# Refining a Minibinder Against a Sphingobacteriaceae Lipoprotein

The target is a lipoprotein from Sphingobacteriaceae, and the sequence shown may be one domain of it.

Target sequence: MLTGTLWSCNNPRHAENKDVSDTSEAKNHQHGQASEKLVLNNGVKWRVDLSTNSNVRNLQEILKKSNNGSGQSLPAYKKTQEDLQHGIDKMIIECKMKGPDHEALHKWLEPLIAQVAELKQASTVPDAASALKAIDAQADLYNQYFEL

Starting binder sequence: GILRRFLRFIRRNGLSDEEVLELFKENHHDLDDQELLFYWRFKDFVSSLRSGVPVSPDELDDYFDKKIFGRNPEEEREFLERIARKILRIARAR

Co-folded model of the target and the binder:
């Protein structure tokens, strides 16, 4: 019920686990407002538009390059954070999605926004690496829940 | 709620919904994570007015109250003051 604090970039208390297929409560969580968890659209992936898909693929490419490069210094992590932030901003600016697919995108992107903010605040290499690991995992979830 | 209060604020200051969207867009680098989410939902609201399928301001306010502010009126007031001050500052710099 205090799900408004789920967005807090400091310590997301909400469990990240996918609800284990408890669809019996879905009516209250499907279309409104209150559903905090990303789930499939009745077993089917949510549809995104071309710009959203392209922008997510760009985020995934940024992460791939960071993981393959020498991204173990604070300056390298800062550059990665700036690139990710630009990609997120572009996605939000260009997004024209509406309806339930758009609400699902919100549930996926909101944790990612918080995680990129955590990377921005990281002041040590271990903290930055930990934040980036969370970002990488969240970005990969896109493939499980969304498609063109 | 915060969206309704923000709408009243921008109206009182002679700013249109579209002008404020453009100010957010042009200055997105200055938005923290909560402000970026507010911008995104404000964009949803403005878009809904044009599409003829309105998104209720009350539904968006409920989203912010529950998800962002945890029904804490002090945090809500502080956020409104912060984002309102930011928009005026940006608008004056144009």
């Amino acid at each position: 019920m205090l799900t408004g604090t789920l967005w807090s970039c400091n310590n997301p208390r909400h469990a990240e686990n996918k609800d284990v297929s408890d669809t019996s409560e879905a009516k209250n969580h499907q279309h409104g407002q209150a559903s905090e968890k990303l789930v499939l659209n009745n077993g089917v992936k949510w549809r995104v538009d071309l710009s959203t898909n392209s922008n997510v693929r760009n985020l995934q490419e940024i992460l791939k390059k960071s993981n393959n490069g020498s991204g173990q210094s604070l300056p390298a992590y800062k550059k990665t954070q700036e690139d990710l932030q630009h990609g997120i901003d572009k996605m939000i600016i260009e997004c024209k999605m509406k309806g339930p697919d758009h609400e699902a995108l919100h549930k996926w992107l909101e944790p990612l926004i918080a995680q990129v903010a955590e990377l921005k605040q990281a002041s040590t290499v271990p903290d930055a690496a930990s934040a980036l690991k969370a970002i990488d995992a969240q970005a990969d979830l896109y493939n499980q829940y969304f498609e063109l | 709620g915060i969206l309704r209060r923000f709408l009243r604020f921008i109206r009182r200051n002679g700013l249109s919904d579209e002008e404020v969207l453009e100010l957010f867009k042009e200055n997105h680098h200055d938005l923290d994570d909560q402000e970026l989410l507010f911008y995104w939902r404000f964009k949803d609201f403005v878009s809904s007015l044009r599409s003829g399928v309105p998104v209720s301001p009350d539904e968006l306010d409920d989203y912010f109250d529950k998800k962002i502010f945890g029904r804490n009126p002090e945090e809500e007031r502080e956020f409104l003051e912060r984002i309102a001050r930011k928009i005026l500052r940006i608008a004056r710099a144009r």

The structures described here are computed models, and each reported effect on binding rests on a calculated interface score, not on an experiment.

## p.Phe69Tyr

The first candidate changed one residue on the binder's helix 4, with the starting design serving as the running best. For the p.Phe69Tyr variant, the interface with the target was predicted to bind much worse. Phe69 had made no steady contact with the target, and with Tyr69 the model no longer settled on a trustworthy placement of the binder. The contacts therefore do not explain the loss. The swap adds a polar hydroxyl to a nonpolar ring, which may have disturbed the binder itself, but that is only an inference. The starting design remained the running best.

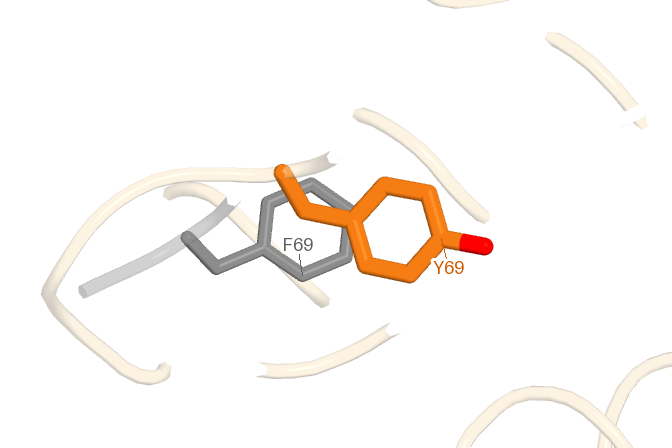
Close-up of p.Phe69Tyr laid onto the earlier design's pose, with the old side chain in gray and the new one in orange; target residues are blue in these close-ups, but none is near enough to be drawn here. In every panel, a dashed line is a polar contact in that particular model; the text counts only contacts that most of the models share.

## p.Leu37Ile + p.Arg41Tyr

This candidate made two swaps on helix 3 of the binder. Once p.Leu37Ile + p.Arg41Tyr was in the sequence, affinity was predicted to be higher. Ile37 packed against the target's Glu110 and Ile113, just as Leu37 had. Position 41 changed more. Arg41 had formed a salt bridge with the target's Glu103, along with a hydrogen bond and packing to His106. Tyr41 gave up the salt bridge, kept both contacts with His106, and added a hydrogen bond and packing to Glu110. An aromatic residue that can also hydrogen-bond plausibly suits this mixed surface. The binder's pose shifted as well, and the two swaps were never separated, so neither can claim the gain. Both were carried forward in the new running best.

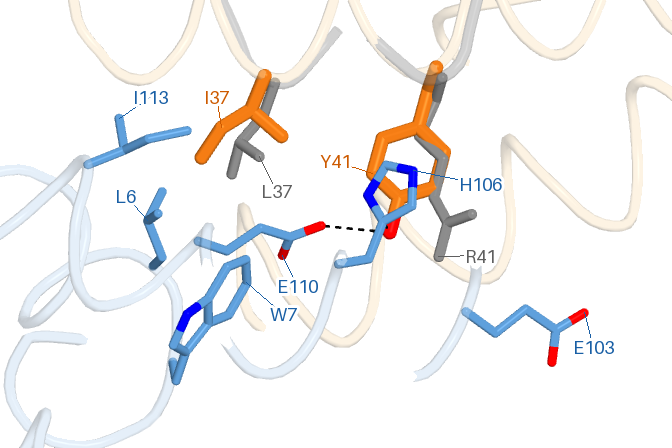
Close-up of p.Leu37Ile + p.Arg41Tyr, with target residues including Trp7, Glu103, His106, Glu110 and Ile113.

## p.Ile37Thr

The next candidate returned to position 37 on helix 3. Benchmarked against the running best, the p.Ile37Thr variant ranked far lower for predicted binding. Ile37 had packed on the target's Glu110 and Ile113. With Thr37, the modelled complex was too uncertain for any replacement contacts to be read from it. Threonine is smaller and more polar than isoleucine, so it probably offered Ile113 a poorer nonpolar partner. Ile37 stayed in the running best.

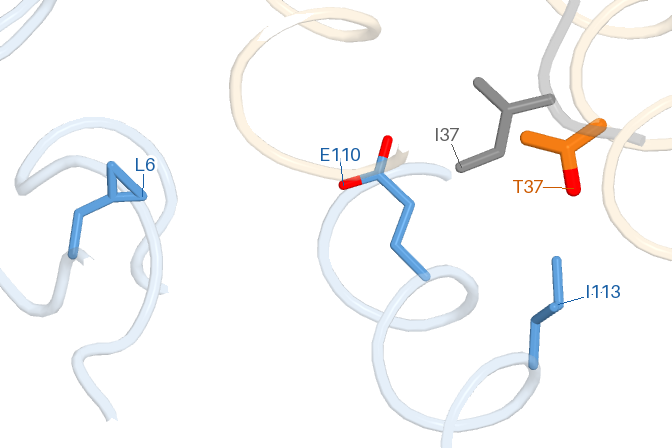
Close-up of p.Ile37Thr, with the target's Leu6, Glu110 and Ile113.

## p.Trp40Met + p.Ser47Met

Two methionines were tried together on helix 3. The outcome for p.Trp40Met + p.Ser47Met was a binder predicted to be about on par with the running best. Trp40 had packed across five target residues: Ile92, His102, Leu105, His106 and Leu109. Met40 kept Ile92, His106 and Leu109 but lost His102 and Leu105. Ser47 had made only a marginal contact with the target's Lys98, and Met47 made none that held. Elsewhere, the side chain of the binder's Lys43 gained a hydrogen bond to the backbone of Ile92, and the pose shifted. Methionine is nonpolar and flexible, which may be why it preserved part of the tryptophan's packing. The pair was not carried forward, so Trp40 and Ser47 remained.

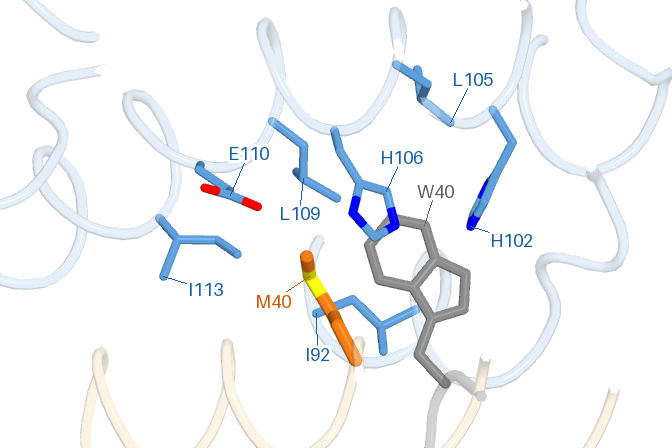
Close-up of p.Trp40Met, with target residues including Ile92, His102, Leu105, His106 and Leu109.

## p.Leu36Phe

Position 36, also on helix 3, was next. For the p.Leu36Phe variant, the interface with the target was predicted to bind much worse. Leu36 had packed on the target's Ile92. Phe36 is nonpolar too, yet the model found no reliable arrangement for the complex. Since greasy character was retained, the likelier problem is the size of the aromatic ring, which may not fit where leucine did. The running best kept Leu36.

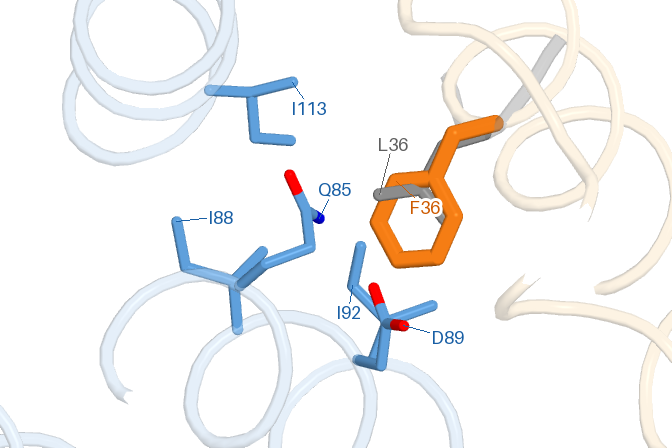
Close-up of p.Leu36Phe laid onto the earlier design's pose, with the target's Gln85, Ile88, Asp89, Ile92 and Ile113.

## p.Tyr39Ile

This candidate replaced an aromatic residue on helix 3 with a branched aliphatic one. Once p.Tyr39Ile was in the sequence, affinity was predicted to be far lower. Tyr39 had packed on the target's Ile92, and after the swap no dependable binding pose emerged. Isoleucine could in principle still meet Ile92 through nonpolar contact, but it lacks tyrosine's broad ring and its hydroxyl. Losing one or both of these may account for the drop. Tyr39 was retained.

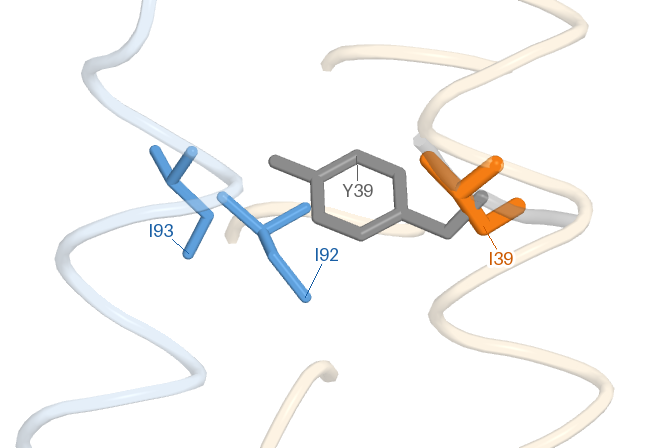
Close-up of p.Tyr39Ile, with the target's Ile92 and Ile93.

## p.Lys43Tyr

Here a charged residue on helix 3 gave way to an aromatic one. Benchmarked against the running best, the p.Lys43Tyr variant ranked far lower for predicted binding. The side chain of Lys43 had made a hydrogen bond to the backbone of the target's Cys95. The model with Tyr43 was not certain enough to show what became of that contact. Tyrosine can form hydrogen bonds, but it has no positive charge and is a bulky, rigid ring, so it may be a poor stand-in for lysine here. Lys43 stayed.

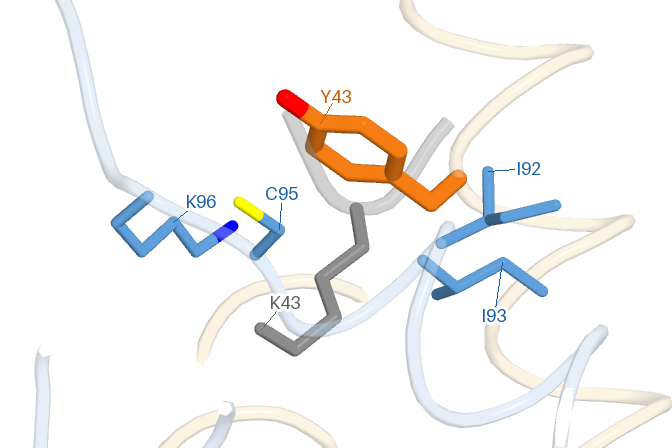
Close-up of p.Lys43Tyr, with the target's Ile92, Ile93, Cys95 and Lys96.

## p.Ile37His + p.Ser47Gln

Both swaps in this candidate sat on helix 3. The outcome for p.Ile37His + p.Ser47Gln was a binder predicted to be much looser than the running best. Ile37 had packed on the target's Glu110 and Ile113, while Ser47 had only grazed Lys98. Neither His37 nor Gln47 could be assigned contacts, because the predicted complex was unreliable. Histidine is more polar than isoleucine and probably matches Ile113 less well. That makes position 37 the natural suspect, but the pair was tested only together. Neither swap was kept.

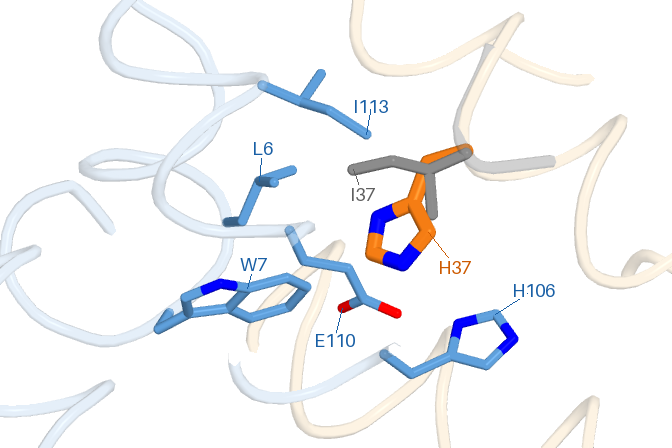
Close-up of p.Ile37His laid onto the earlier design's pose, with target residues including Trp7, His106, Glu110 and Ile113.

## p.Asp44Ala + p.Gly70Lys

One swap fell on helix 3 and the other in a loop of the binder. For the p.Asp44Ala + p.Gly70Lys variant, the interface with the target was predicted to bind much worse. Asp44 had hydrogen-bonded to the target's His102 and His106 and packed on His102. Gly70 had no steady target contact. The altered binder could not be placed with confidence. Alanine's side chain cannot form hydrogen bonds, so losing the link to the two histidines is a plausible cause. A contribution from Lys70 cannot be excluded. Asp44 and Gly70 both remained in the running best.

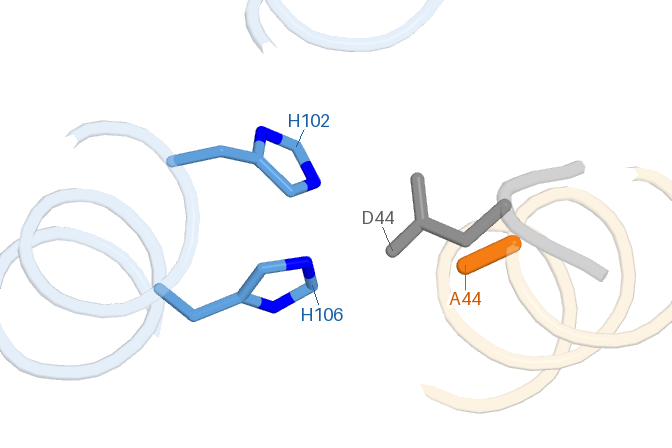
Close-up of p.Asp44Ala laid onto the earlier design's pose, with the target's His102 and His106.

## p.Ile37Asn

Position 37 was changed again, this time on its own. Once p.Ile37Asn was in the sequence, affinity was predicted to be far lower. The packing of Ile37 on the target's Glu110 and Ile113 had no visible successor, since the model gave no firm position for the binder. Asparagine is strongly polar and would be expected to make a weak partner for Ile113. That reading agrees with the threonine result, in which a polar residue also stood alone at this position. Ile37 was kept.

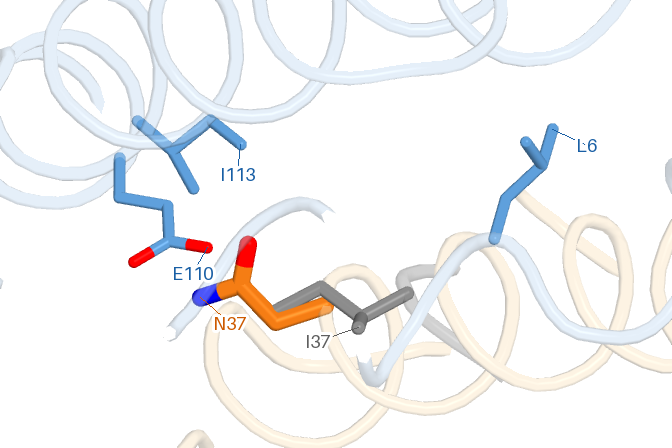
Close-up of p.Ile37Asn, with the target's Leu6, Glu110 and Ile113.

## p.His29Phe + p.Asp33Ile

This candidate replaced two polar residues with nonpolar ones, the first on helix 2 and the second on helix 3. Benchmarked against the running best, the p.His29Phe + p.Asp33Ile variant ranked far lower for predicted binding. His29 had made slight contact with the target's Asp89, and Asp33 had packed on Ala117. Neither new side chain had a contact that could be trusted. Both swaps remove polarity and alter size, which may be unwelcome at one site or both, but the result does not say which. His29 and Asp33 stayed.

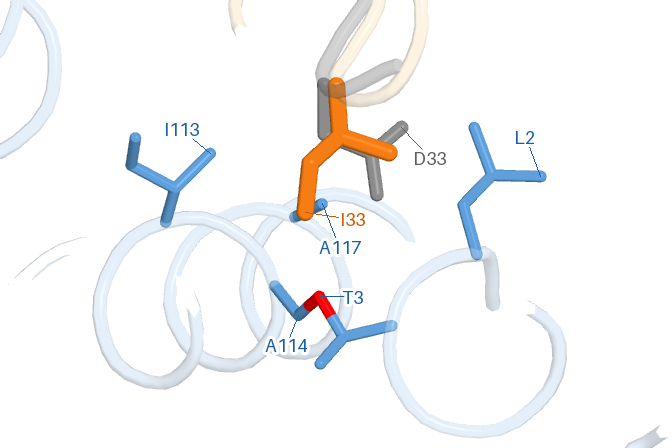
Close-up of p.Asp33Ile laid onto the earlier design's pose, with target residues including Leu2, Ile113, Ala114 and Ala117.

## p.Lys43Met

Lysine 43 was now exchanged for a residue of similar length without its charge. The outcome for p.Lys43Met was a binder predicted to be much looser than the running best. Lys43 had used its side chain to hydrogen-bond to the backbone of the target's Cys95. Methionine has no comparable polar group to offer, and no well-defined complex was predicted. Together with the tyrosine result, this suggests that lysine's charged amine matters here, not merely its reach. Lys43 was retained.

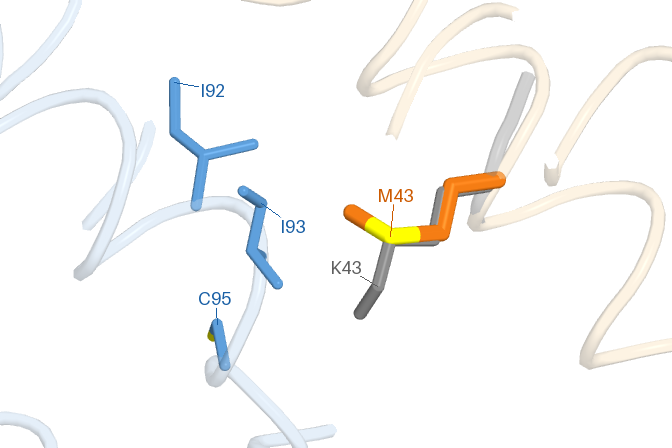
Close-up of p.Lys43Met laid onto the earlier design's pose, with the target's Ile92, Ile93 and Cys95.

## p.Ser51Asp

This single swap lay on helix 3 of the binder. For the p.Ser51Asp variant, the interface with the target was predicted to bind better. Ser51 had only brushed the target's Lys98, whereas Asp51 formed a salt bridge with it. A negative charge facing a positive one is a sensible explanation for the gain, although the pose also shifted. With no second swap involved, the improvement can be assigned to this change. Asp51 joined the running best.

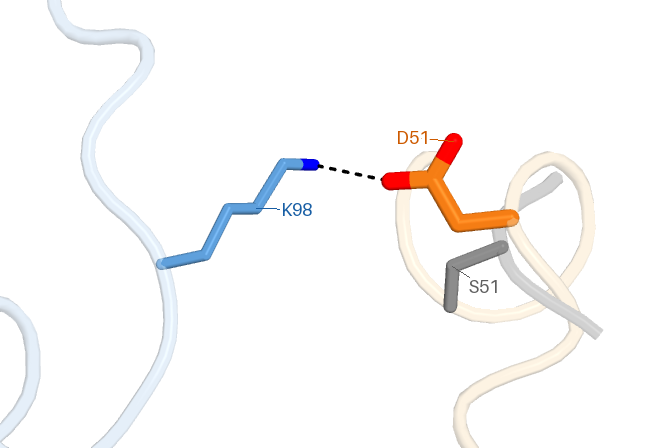
Close-up of p.Ser51Asp, with the old binder laid onto the new pose and the target's Lys98 drawn.

## p.His28Ile + p.Gln34Lys

One swap was on helix 2 and the other on helix 3. Once p.His28Ile + p.Gln34Lys was in the sequence, affinity was predicted to be higher. His28 had hydrogen-bonded to the target's Asp89 and packed on Asp89 and Ile93. Ile28 lost the hydrogen bond but kept the packing. Neither Gln34 nor Lys34 had a steady target contact. The pose shifted, and the binder's Tyr41 lost its hydrogen bond to the target's His106. On contacts alone, then, the gain is not fully explained. Nonpolar Ile28 may simply suit Ile93 better than histidine did, but Lys34 came with it and the credit cannot be divided. Both swaps were carried forward.

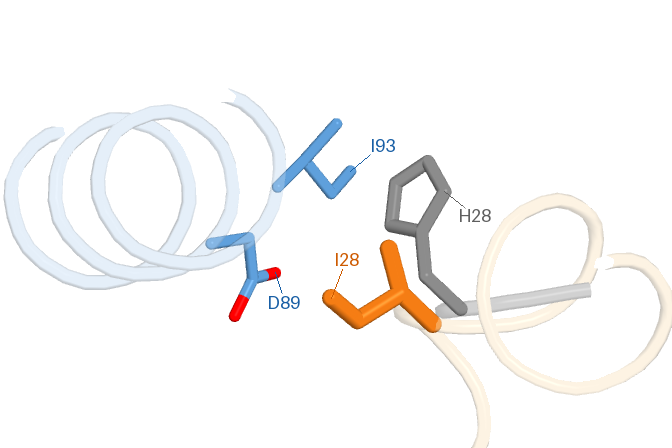
Close-up of p.His28Ile, with the target's Asp89 and Ile93.

## p.Gln34Phe-site follow-up: p.Lys34Phe + p.Leu36TyrPosition 34, glutamine in the starting design and lysine in the running best, was changed here together with position 36; both lie on helix 3. Benchmarked against the running best, the p.Lys34Phe + p.Leu36Tyr variant ranked far lower for predicted binding. Lys34 had no steady target contact, while Leu36 now packed on both Ile92 and Ile113 of the target. No believable pose was obtained with the two aromatic residues. Tyr36 is larger and more polar than leucine, so it may have disrupted that nonpolar contact, but this pair alone cannot show whether Phe34 also did harm. Lys34 and Leu36 stayed.

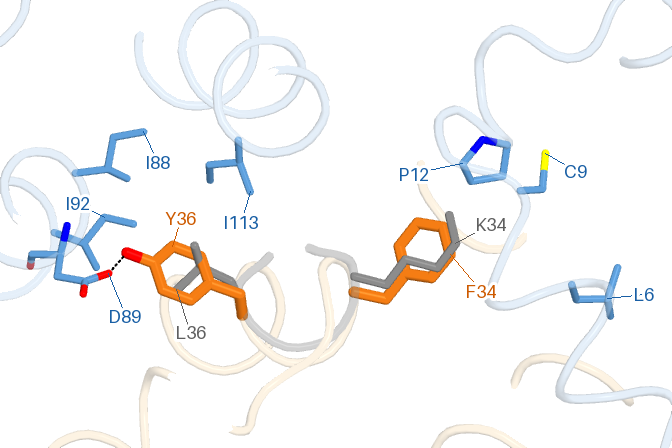
Close-up of p.Lys34Phe + p.Leu36Tyr, with target residues including Ile88, Asp89, Ile92 and Ile113.

## p.Leu36Tyr

The tyrosine at position 36 was then tested alone, with Lys34 left in place. The outcome for p.Leu36Tyr was a binder predicted to be much looser than the running best. Leu36's packing on the target's Ile92 and Ile113 was again replaced by an unresolved complex. This isolates the effect: Tyr36 is enough by itself to cause a large predicted loss, whatever Phe34 added. As with phenylalanine, the bulk of an aromatic ring is a likely reason. Leu36 remained.

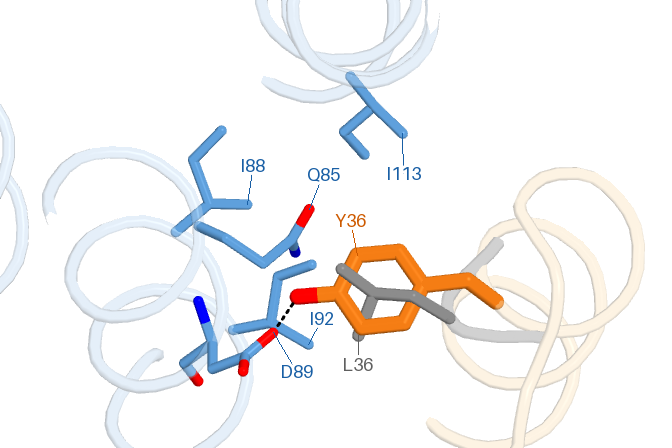
Close-up of p.Leu36Tyr, with the target's Gln85, Ile88, Asp89, Ile92 and Ile113.

## p.Leu36Arg + p.Lys43Leu

This candidate placed a charge at position 36 and removed one at position 43, both on helix 3. For the p.Leu36Arg + p.Lys43Leu variant, the interface with the target was predicted to bind much worse. Arg36 packed on the target's Gln85 and formed a salt bridge with Asp89, but Leu36's packing on Ile92 and Ile113 was gone. Lys43 had hydrogen-bonded through its side chain to the backbone of Ile92 and Cys95, and Leu43 made no steady contact. The pose shifted too. The new salt bridge evidently did not make up for the combined losses, though their separate shares are unknown. Neither swap was adopted.

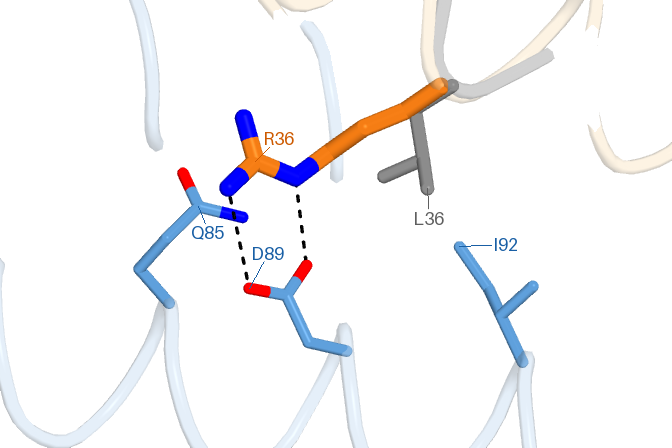
Close-up of p.Leu36Arg, with the old binder laid onto the new pose and the target's Gln85, Asp89 and Ile92 drawn.

## The best design

The best design overall combined p.His28Ile, p.Gln34Lys, p.Leu37Ile, p.Arg41Tyr and p.Ser51Asp. It was predicted to bind far better than the starting design, and its modelled interface was confident.

Final binder sequence: GILRRFLRFIRRNGLSDEEVLELFKENIHDLDDKELIFYWYFKDFVSSLRDGVPVSPDELDDYFDKKIFGRNPEEEREFLERIARKILRIARAR

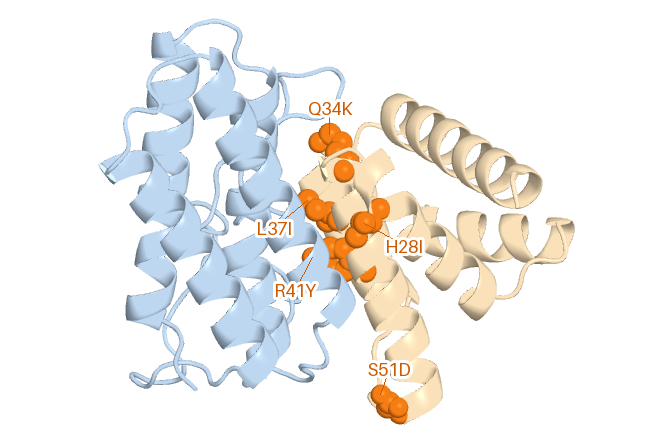
The whole final complex, with the target in pale blue, the binder in pale orange, and the side chains that differ from the start shown as orange spheres.

## What this target wants from a binder

The predictions favor a binder whose helix 3 carries most of the interface, with a nonpolar center and well-placed polar contacts around it. At position 36, leucine against the target's Ile92 and Ile113 is favored; phenylalanine and tyrosine each brought a large predicted loss alone, and arginine did so alongside another swap. Position 37 favors an aliphatic residue facing Glu110 and Ile113. Threonine and asparagine fared far worse there, as did histidine within a pair. Leucine served in the starting design, and its exchange for isoleucine was never tested alone.

Tyr39 is favored over isoleucine beside Ile92. Trp40 covers a broad patch from Ile92 to Leu109, but methionine held even when paired with a swap at position 47, so tryptophan may not be essential.

The polar contacts call for specific partners. Lys43 reaches the target backbone at Ile92 and Cys95, and neither tyrosine nor methionine replaced it. Asp44 suits His102 and His106, although its replacement by alanine was tested only with a second change. An acidic residue at position 51 is the clearest single gain, pairing with Lys98. Tyr41 beside His106 and Glu110, and Ile28 beside Asp89 and Ile93, both look favorable, but each arrived with a companion swap.

The predictions caution against large aromatic residues at position 36, polar ones at 37, and uncharged ones at 43. They also advise leaving Phe69 alone despite its lack of steady target contact, and treating His29 and Asp33 with care, since changing both together was costly. Lys25, Tyr63 and Lys67 also touch the target in the final model, but they were never varied, so their importance remains open.